Interface mutations in a nanobody designed against RelE

The starting design is a nanobody modelled against the addiction module toxin RelE from Bacteroidota.

Target: MLKLNVSKTEYFEKLVKKLTKKYRNIENDIDSFLAEIENIEDLGISLGSNLYKARIKNTDNNKGKSGGYRLISYLQLKDNELTMIYIYSKSQLENISENELDNIIVETYNRQR

Starting nanobody: QVQLQESGGGLVQAGGSLRLSCAASERLSEKQKMGWFRQGPGKEREFAAAIGWNEVMMYYADSVKGRFTISRDNDKNTVYLQMNSLKPDDTAVYYCAAKRKSRRGWYNSPDAYQYWGQGTQVTVSS

Modelled complex:
């Protein structure tokens, strides 16, 4: 049975605090998503380097998962560790594509670890 | 109404171990998150550990990570906190708490939890 120790980076906490100003239920939305994970595939699509991207419903808007948040997490499977490293709202992207942002996140995190 | 009862507290020497149990009066929905909080002398209640309803996701305060292990036995409707390598700073009343999935709040916030036990005292002597 899959068992993971979940943590979050200080930067992730900062991002959540920022999003909470507009989306008051973001913490519960993240919690609900994590509570439904049963398999590694539930972490979302692989971005390489043990990074995964998940779509999370934003219950503070009407756009479902496709218009909700994107959670980037880092999985150290042999240590059973899942670290939440980045989150953004798709509906707040204006001058950058989702793919461009994802690539920047992956490159930045790979450089810093 | 869900009632929670902690047990397993006591006096232990530094470096020792204790296992806390939290029994629920009714079957906890698999949709509820369970947590352990603690309140030391003269301190505010602080988060120690939490576990999701599916037993996949576990959460720990930095101060206990690596020393404490949370688990749950849905057949016995019970949540456990295995505490190893105990230190005098771990001295506190330990509270079991339950949070409904739909309730607002983060897993480490006491305000997110609506059901609380009476607490069990853990005292770690030097």
């Amino acid at each position: 049975m899959l068992k993971l120790n979940v943590s979050k980076t200080e930067y992730f906490e900062k991002l959540v605090k920022k999003l909470t100003k507009k989306y008051r239920n973001i913490e519960n939305d993240i919690d609900s998503f994590l509570a439904e994970i049963e398999n590694i595939e539930d972490l979302g699509i692989s971005l390489g380097s043990n990074l995964y991207k998940a779509r999370i419903k934003n219950t503070d808007n009407n756009k479902g998962k496709s218009g909700g948040y994107r959670l980037i997490s880092y999985l150290q499977l042999k240590d059973n560790e899942l670290t939440m490293i980045y989150i953004y709202s798709k509906s707040q992207l204006e001058n950058i594509s989702e793919n461009e942002l994802d690539n920047i996140i992956v490159e930045t995190y790979n450089r810093q670890r | 109404q869900v009632q929670l009862q902690e047990s397993g507290g006591g006096l232990v020497q530094a470096g020792g171990s204790l296992r806390l149990s939290c029994a629920a009066s009714e079957r906890l929905s698999e949709k509820q998150k369970m947590g352990w909080f603690r309140q030391g002398p003269g301190k505010e209640r602080e988060f120690a550990a939490a576990i999701g309803w599916n037993e996949v996701m576990m959460y720990y305060a930095d101060s206990v990570k690596g020393r404490f292990t949370i688990s749950r036995d849905n057949d016995k409707n019970t949540v456990y906190l295995q505490m190893n390598s105990l230190k005098p700073d771990d001295t506190a009343v330990y509270y079991c708490a339950a949070k409904r999935k739909s309730r607002r709040g983060w897993y480490n916030s006491p305000d997110a939890y609506q059901y609380w036990g009476q607490g069990t005292q853990v005292t770690v002597s030097s």

Numbering is sequential along each chain, and residues are the nanobody's unless marked as the target's. CDR2 runs alongside a target strand, with V56 and M58 forming backbone hydrogen bonds to target L4 and V6. CDR3 faces a helical surface, where K99 joins K33 of CDR1 in pairing with target D31. All structures and effects on binding are computed, not measured. Each mutant is compared with the template, the best design so far.

In K33F/V56S, the original lysine forms a salt bridge with target D31 and the valine rests on target L2. This mutant's predicted engagement likely remains steady, and the template stays. F33 lies against target D31 and S56 keeps the backbone bond, suggesting that neither original side chain is essential.

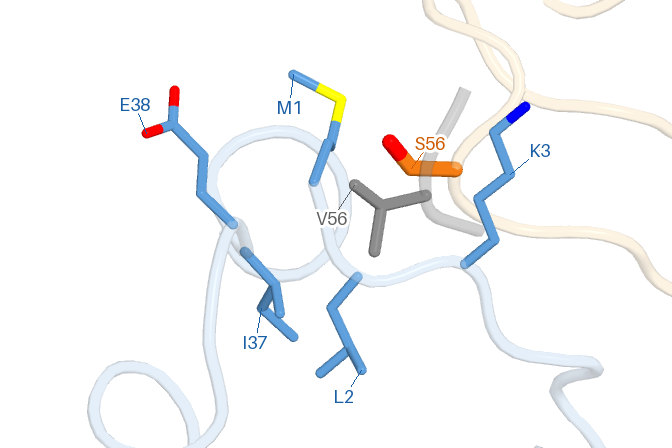
V56S, with the old side chain gray, the new one orange, and target residues including L2, K3 and I37 blue. Dashes in these pictures mark polar contacts in a single prediction; the discussion ignores those that don't recur across predictions.

K101N/G105K alters a CDR3 lysine paired with target E36 and a glycine grazing target E27. Introducing it is expected to leave binding intact, and it is not kept. N101 finds no stable partner and K105 only brushes the target, so this salt bridge also seems dispensable.

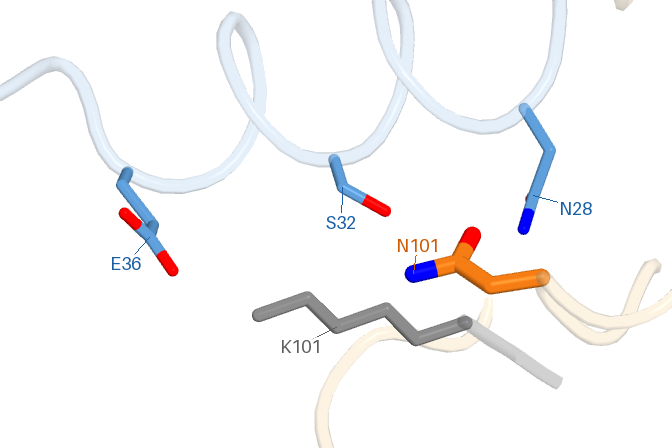
K101N near target N28, S32 and E36.

K101V/W106F replaces the same lysine and a tryptophan touching target K8, E27, I30 and M84. With it, predicted binding improves, and this mutant becomes the template. V101 meets target D31, S32 and A35, while F106 contacts target F12, V16, E27 and I30. Better hydrophobic packing is plausible, though either mutation could be responsible.

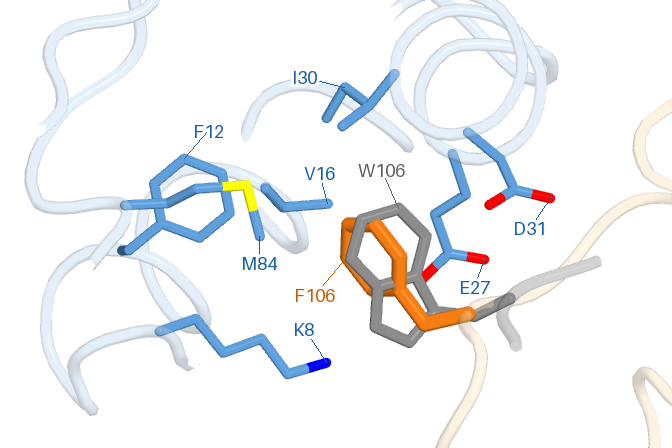
W106F among target K8, F12, V16, E27, I30 and M84.

G105W/Y107F changes a glycine whose backbone now bonds to target E27 and a tyrosine skimming target V6, S7 and K8. It is a large predicted loss for binding and is discarded. No reliable pose emerges. Tryptophan may crowd the loop where lysine did not, or the tyrosine hydroxyl may matter.

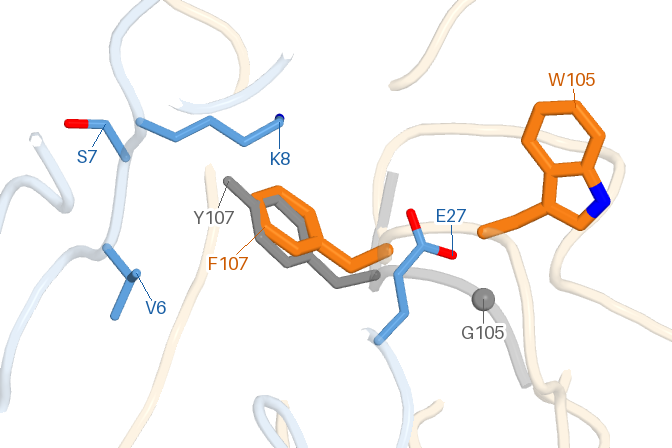
G105W/Y107F beside target V6, S7, K8 and E27.

K99R/R104L replaces the CDR3 lysine paired with target D31 and an arginine that touches target R24 and bonds to its backbone. Modelled engagement likely fades, so the template stands. The pose is uncertain, but leucine's inability to make side-chain hydrogen bonds may contribute.

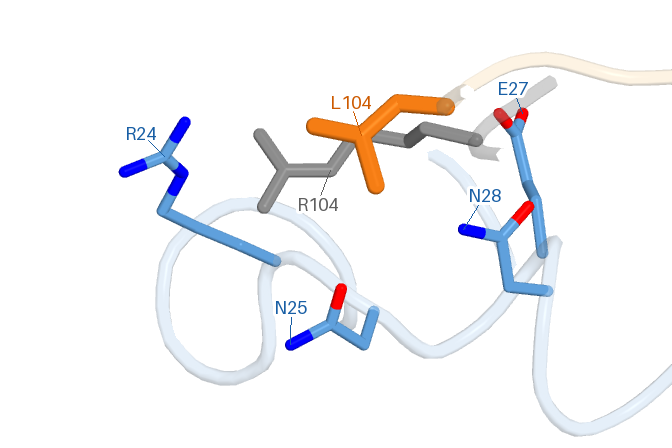
R104L near target R24, N25, E27 and N28.

In CDR2, G52T/M57I changes a glycine without lasting contacts and a methionine lying on target L4, V6 and I37. Introducing it is predicted to raise binding greatly, making this the template. T52 reaches target A35 and I57 retains the methionine's partners. Nearby, V56 gains target I37 and Y59 gains target L34. Together, the two β-branched residues may stiffen the strand and fill out this nonpolar patch.

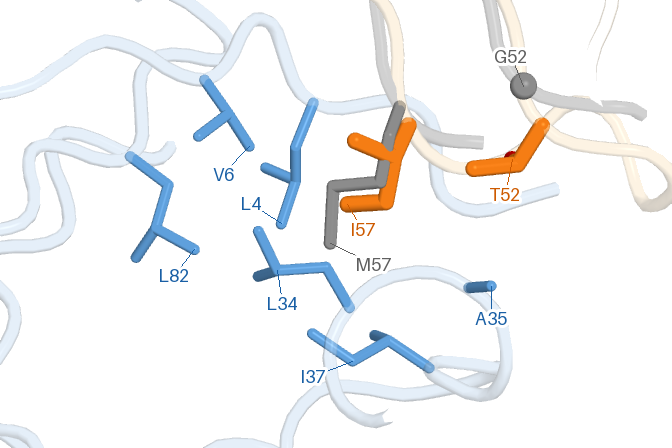
G52T/M57I against target L4, V6, L34, A35 and I37.

T52Y/M58L replaces the threonine on target A35 and a methionine on target K3. With it, computed binding weakens sharply, and it is dropped. L58 preserves the methionine's contacts, while Y52 bonds to target D31 and touches target L34 and A35. However, W53 loses its bond to target A35 and Y59 leaves target L34, suggesting that the ring displaces its neighbours.

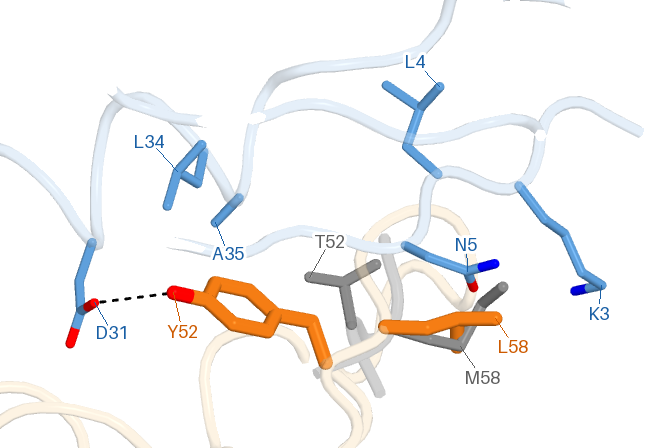
T52Y/M58L with target K3, L4, D31, L34 and A35.

E55K/I57K alters a glutamate salt-bridged to target K3 and the isoleucine on target L4, V6 and I37. It is a major predicted loss and is rejected. No dependable pose results, probably because one lysine faces a like charge and the other brings charge into a hydrophobic patch.

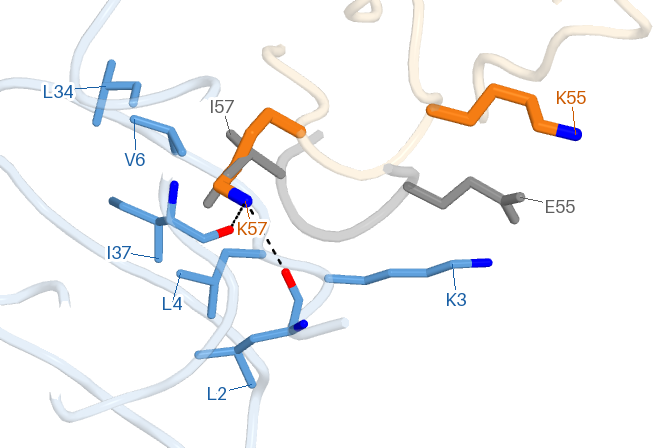
E55K/I57K near target K3, L4, V6 and I37.

T52R/M58Q again changes the residues resting on target A35 and K3. Predicted engagement likely fades steeply, and the template is retained. The mutant cannot be placed with confidence. Arginine, like tyrosine, may be too large for position 52, although the glutamine's effect is not separated.

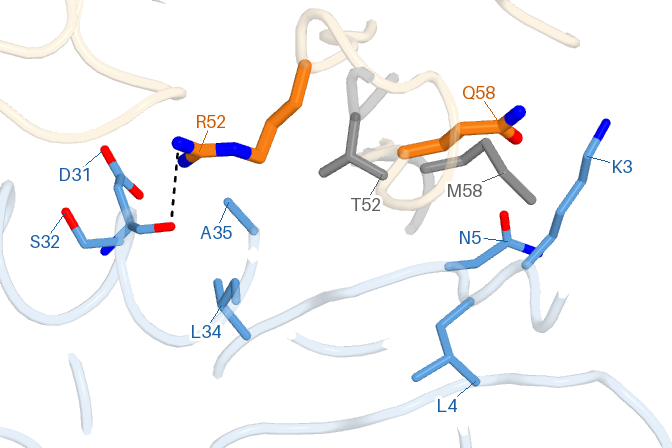
T52R/M58Q near target K3, L4, D31 and A35.

M58T alone shortens the side chain lying on target K3. Introducing it is expected to leave binding intact, and the template stays. T58 gives up that contact but keeps the backbone bonds to target L4 and V6, which appear to be what matters here.

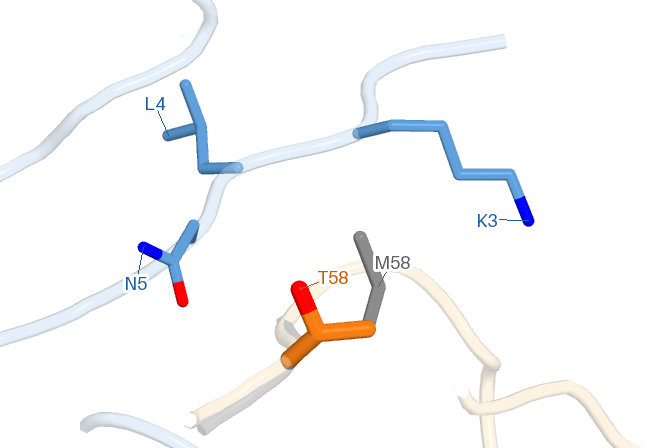
M58T beside target K3, L4 and N5.

V56P/Y59F replaces a valine that touches target L2 and I37 and bonds to target L4, along with a tyrosine on target V6 and L34. With it, modelled binding weakens greatly, and it is set aside. The pose is unresolved. Proline lacks a backbone amide hydrogen and probably disrupts strand pairing, though Y59F may contribute.

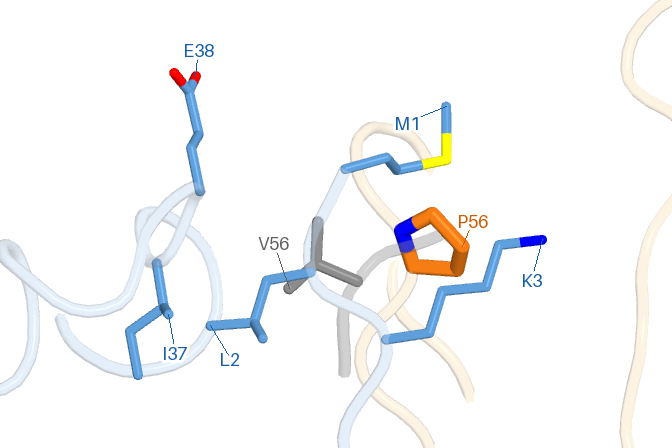
V56P near target L2, K3 and I37.

N54L removes a CDR2 asparagine hydrogen-bonded to the backbone of target I37. It is a large computed loss for binding and is not kept. No trustworthy pose remains. Leucine is similar in size but nonpolar, which points to that bond as an anchor.

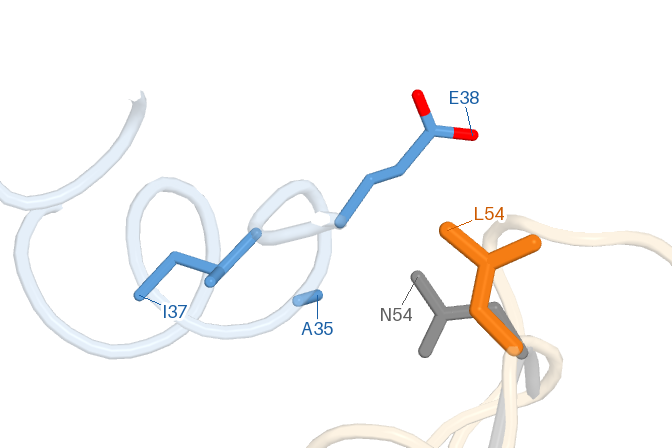
N54L beside target A35, I37 and E38.

K33I replaces the CDR1 lysine paired with target D31. This mutant's predicted engagement likely intensifies, and it becomes the template. I33 rests against target D31, and CDR3 adjusts: S102 and R104 bond to target N28 and N25 respectively, F106 trades target D31 for target V16, and V101 leaves target A35. A compact nonpolar residue may let the loop settle better. The earlier phenylalanine perhaps fits less well, or has its benefit masked by V56S.

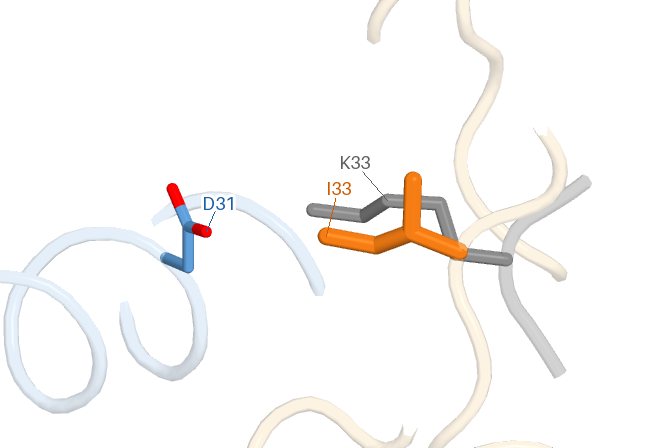
K33I beside target D31.

M58T/P110E changes the methionine on target K3 and a CDR3 proline with no persistent contact. Introducing it is predicted to leave binding unchanged, so the template stands. T58 maintains the strand pairing, and E110 finds no partner, which probably explains its lack of effect.

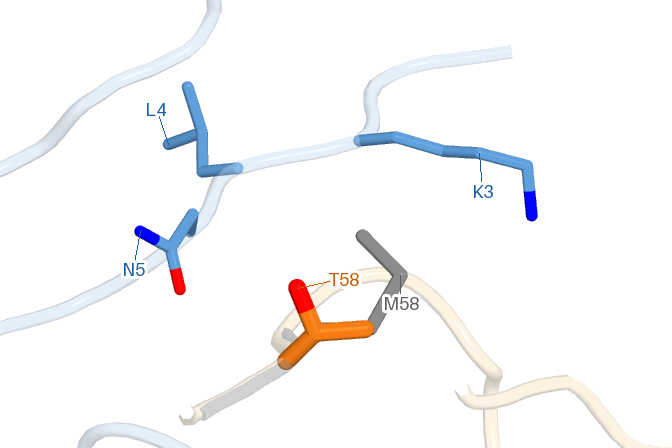
M58T with target K3, L4 and N5.

V56P/Y107L alters the strand-pairing valine and a tyrosine that now touches target K8 and D31, bonding to the latter through its own backbone. With it, predicted binding weakens severely, and it is discarded. The pose is again unreliable. Proline is the common suspect in both V56P mutants, but neither isolates it.

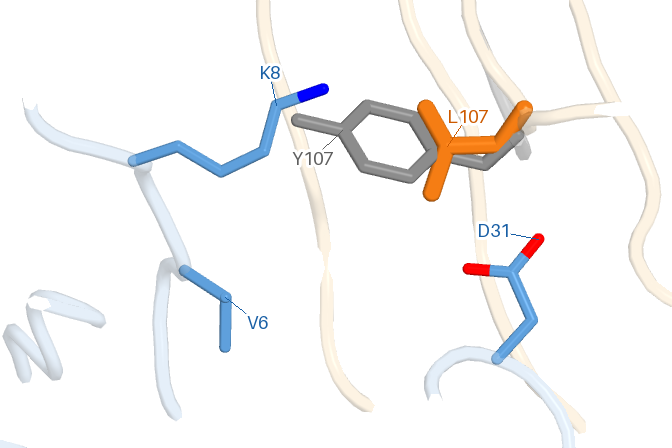
Y107L, laid onto the template's pose, near target V6, K8 and D31.

M58T/Y107M replaces that tyrosine and the methionine on target K3. It is binding-neutral in the prediction and is not adopted. M107 keeps its packing and backbone bond with target D31 but loses target K8, so the ring seems optional. In CDR2, I57 shifts from target L4 to target L34, which Y59 releases, and E55 loses its backbone bond to target K3.

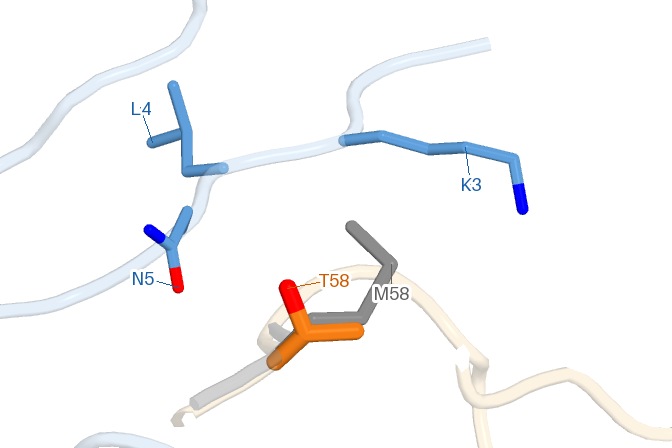
M58T near target K3, L4 and N5.

M58T is then made alone on the I33 template, again replacing the side chain on target K3. Modelled engagement likely remains steady, and methionine is retained. The backbone bonds persist, supporting a role that depends little on this side chain.

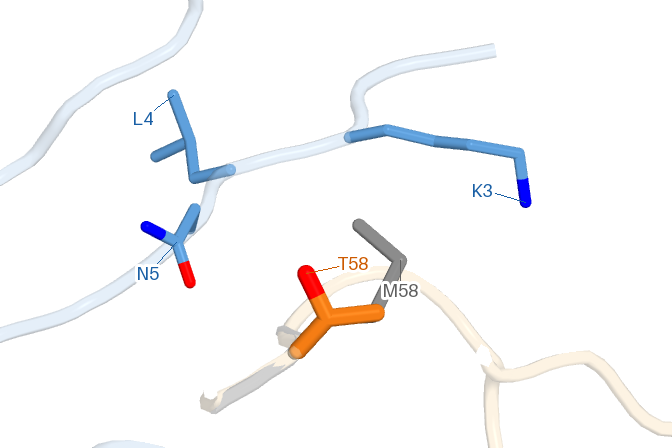
M58T alongside target K3, L4 and N5.

I57N/Y59F changes the isoleucine on target L4, V6 and I37 and the tyrosine on target V6 and L34. Introducing it is expected to lower binding greatly, and it is rejected. F59 keeps the tyrosine's contacts, whereas N57 abandons target L4 and I37 and bonds to the backbone of target L34. Lost hydrophobic packing is the likelier cause, although Y59F is never tested alone.

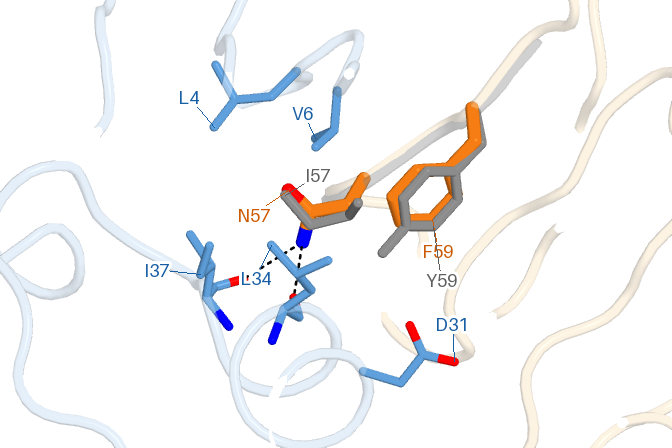
I57N/Y59F against target L4, V6, L34 and I37.

The best design overall is K33I/G52T/M57I/K101V/W106F, which has a confidently modelled interface and is predicted to bind far better than the start.

Final nanobody: QVQLQESGGGLVQAGGSLRLSCAASERLSEKQIMGWFRQGPGKEREFAAAITWNEVIMYYADSVKGRFTISRDNDKNTVYLQMNSLKPDDTAVYYCAAKRVSRRGFYNSPDAYQYWGQGTQVTVSS

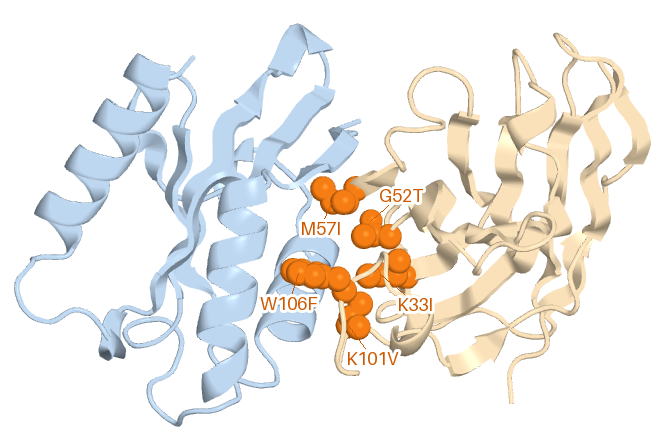
The final complex, with the target pale blue, the nanobody pale orange and side chains that differ from the start as orange spheres.

The predictions favor a binder whose CDR2 pairs with the target strand through the backbone of positions 56 and 58. Around that pairing, they favor hydrophobic I57 on target L4, V6 and I37, small T52 on target A35, and N54 bonded to the backbone of target I37, with acidic E55 facing target K3. On the helical surface, they prefer nonpolar I33 and the V101/F106 combination, with K99 and R104 retained for polar contacts. Threonine at 58, methionine at 107 and glutamate at 110 appear tolerated. The predictions argue against losing the N54 hydrogen bond and, on the evidence of paired mutations only, against large residues at 52, lysine at 55, proline at 56, polar or charged residues at 57, and tryptophan at 105.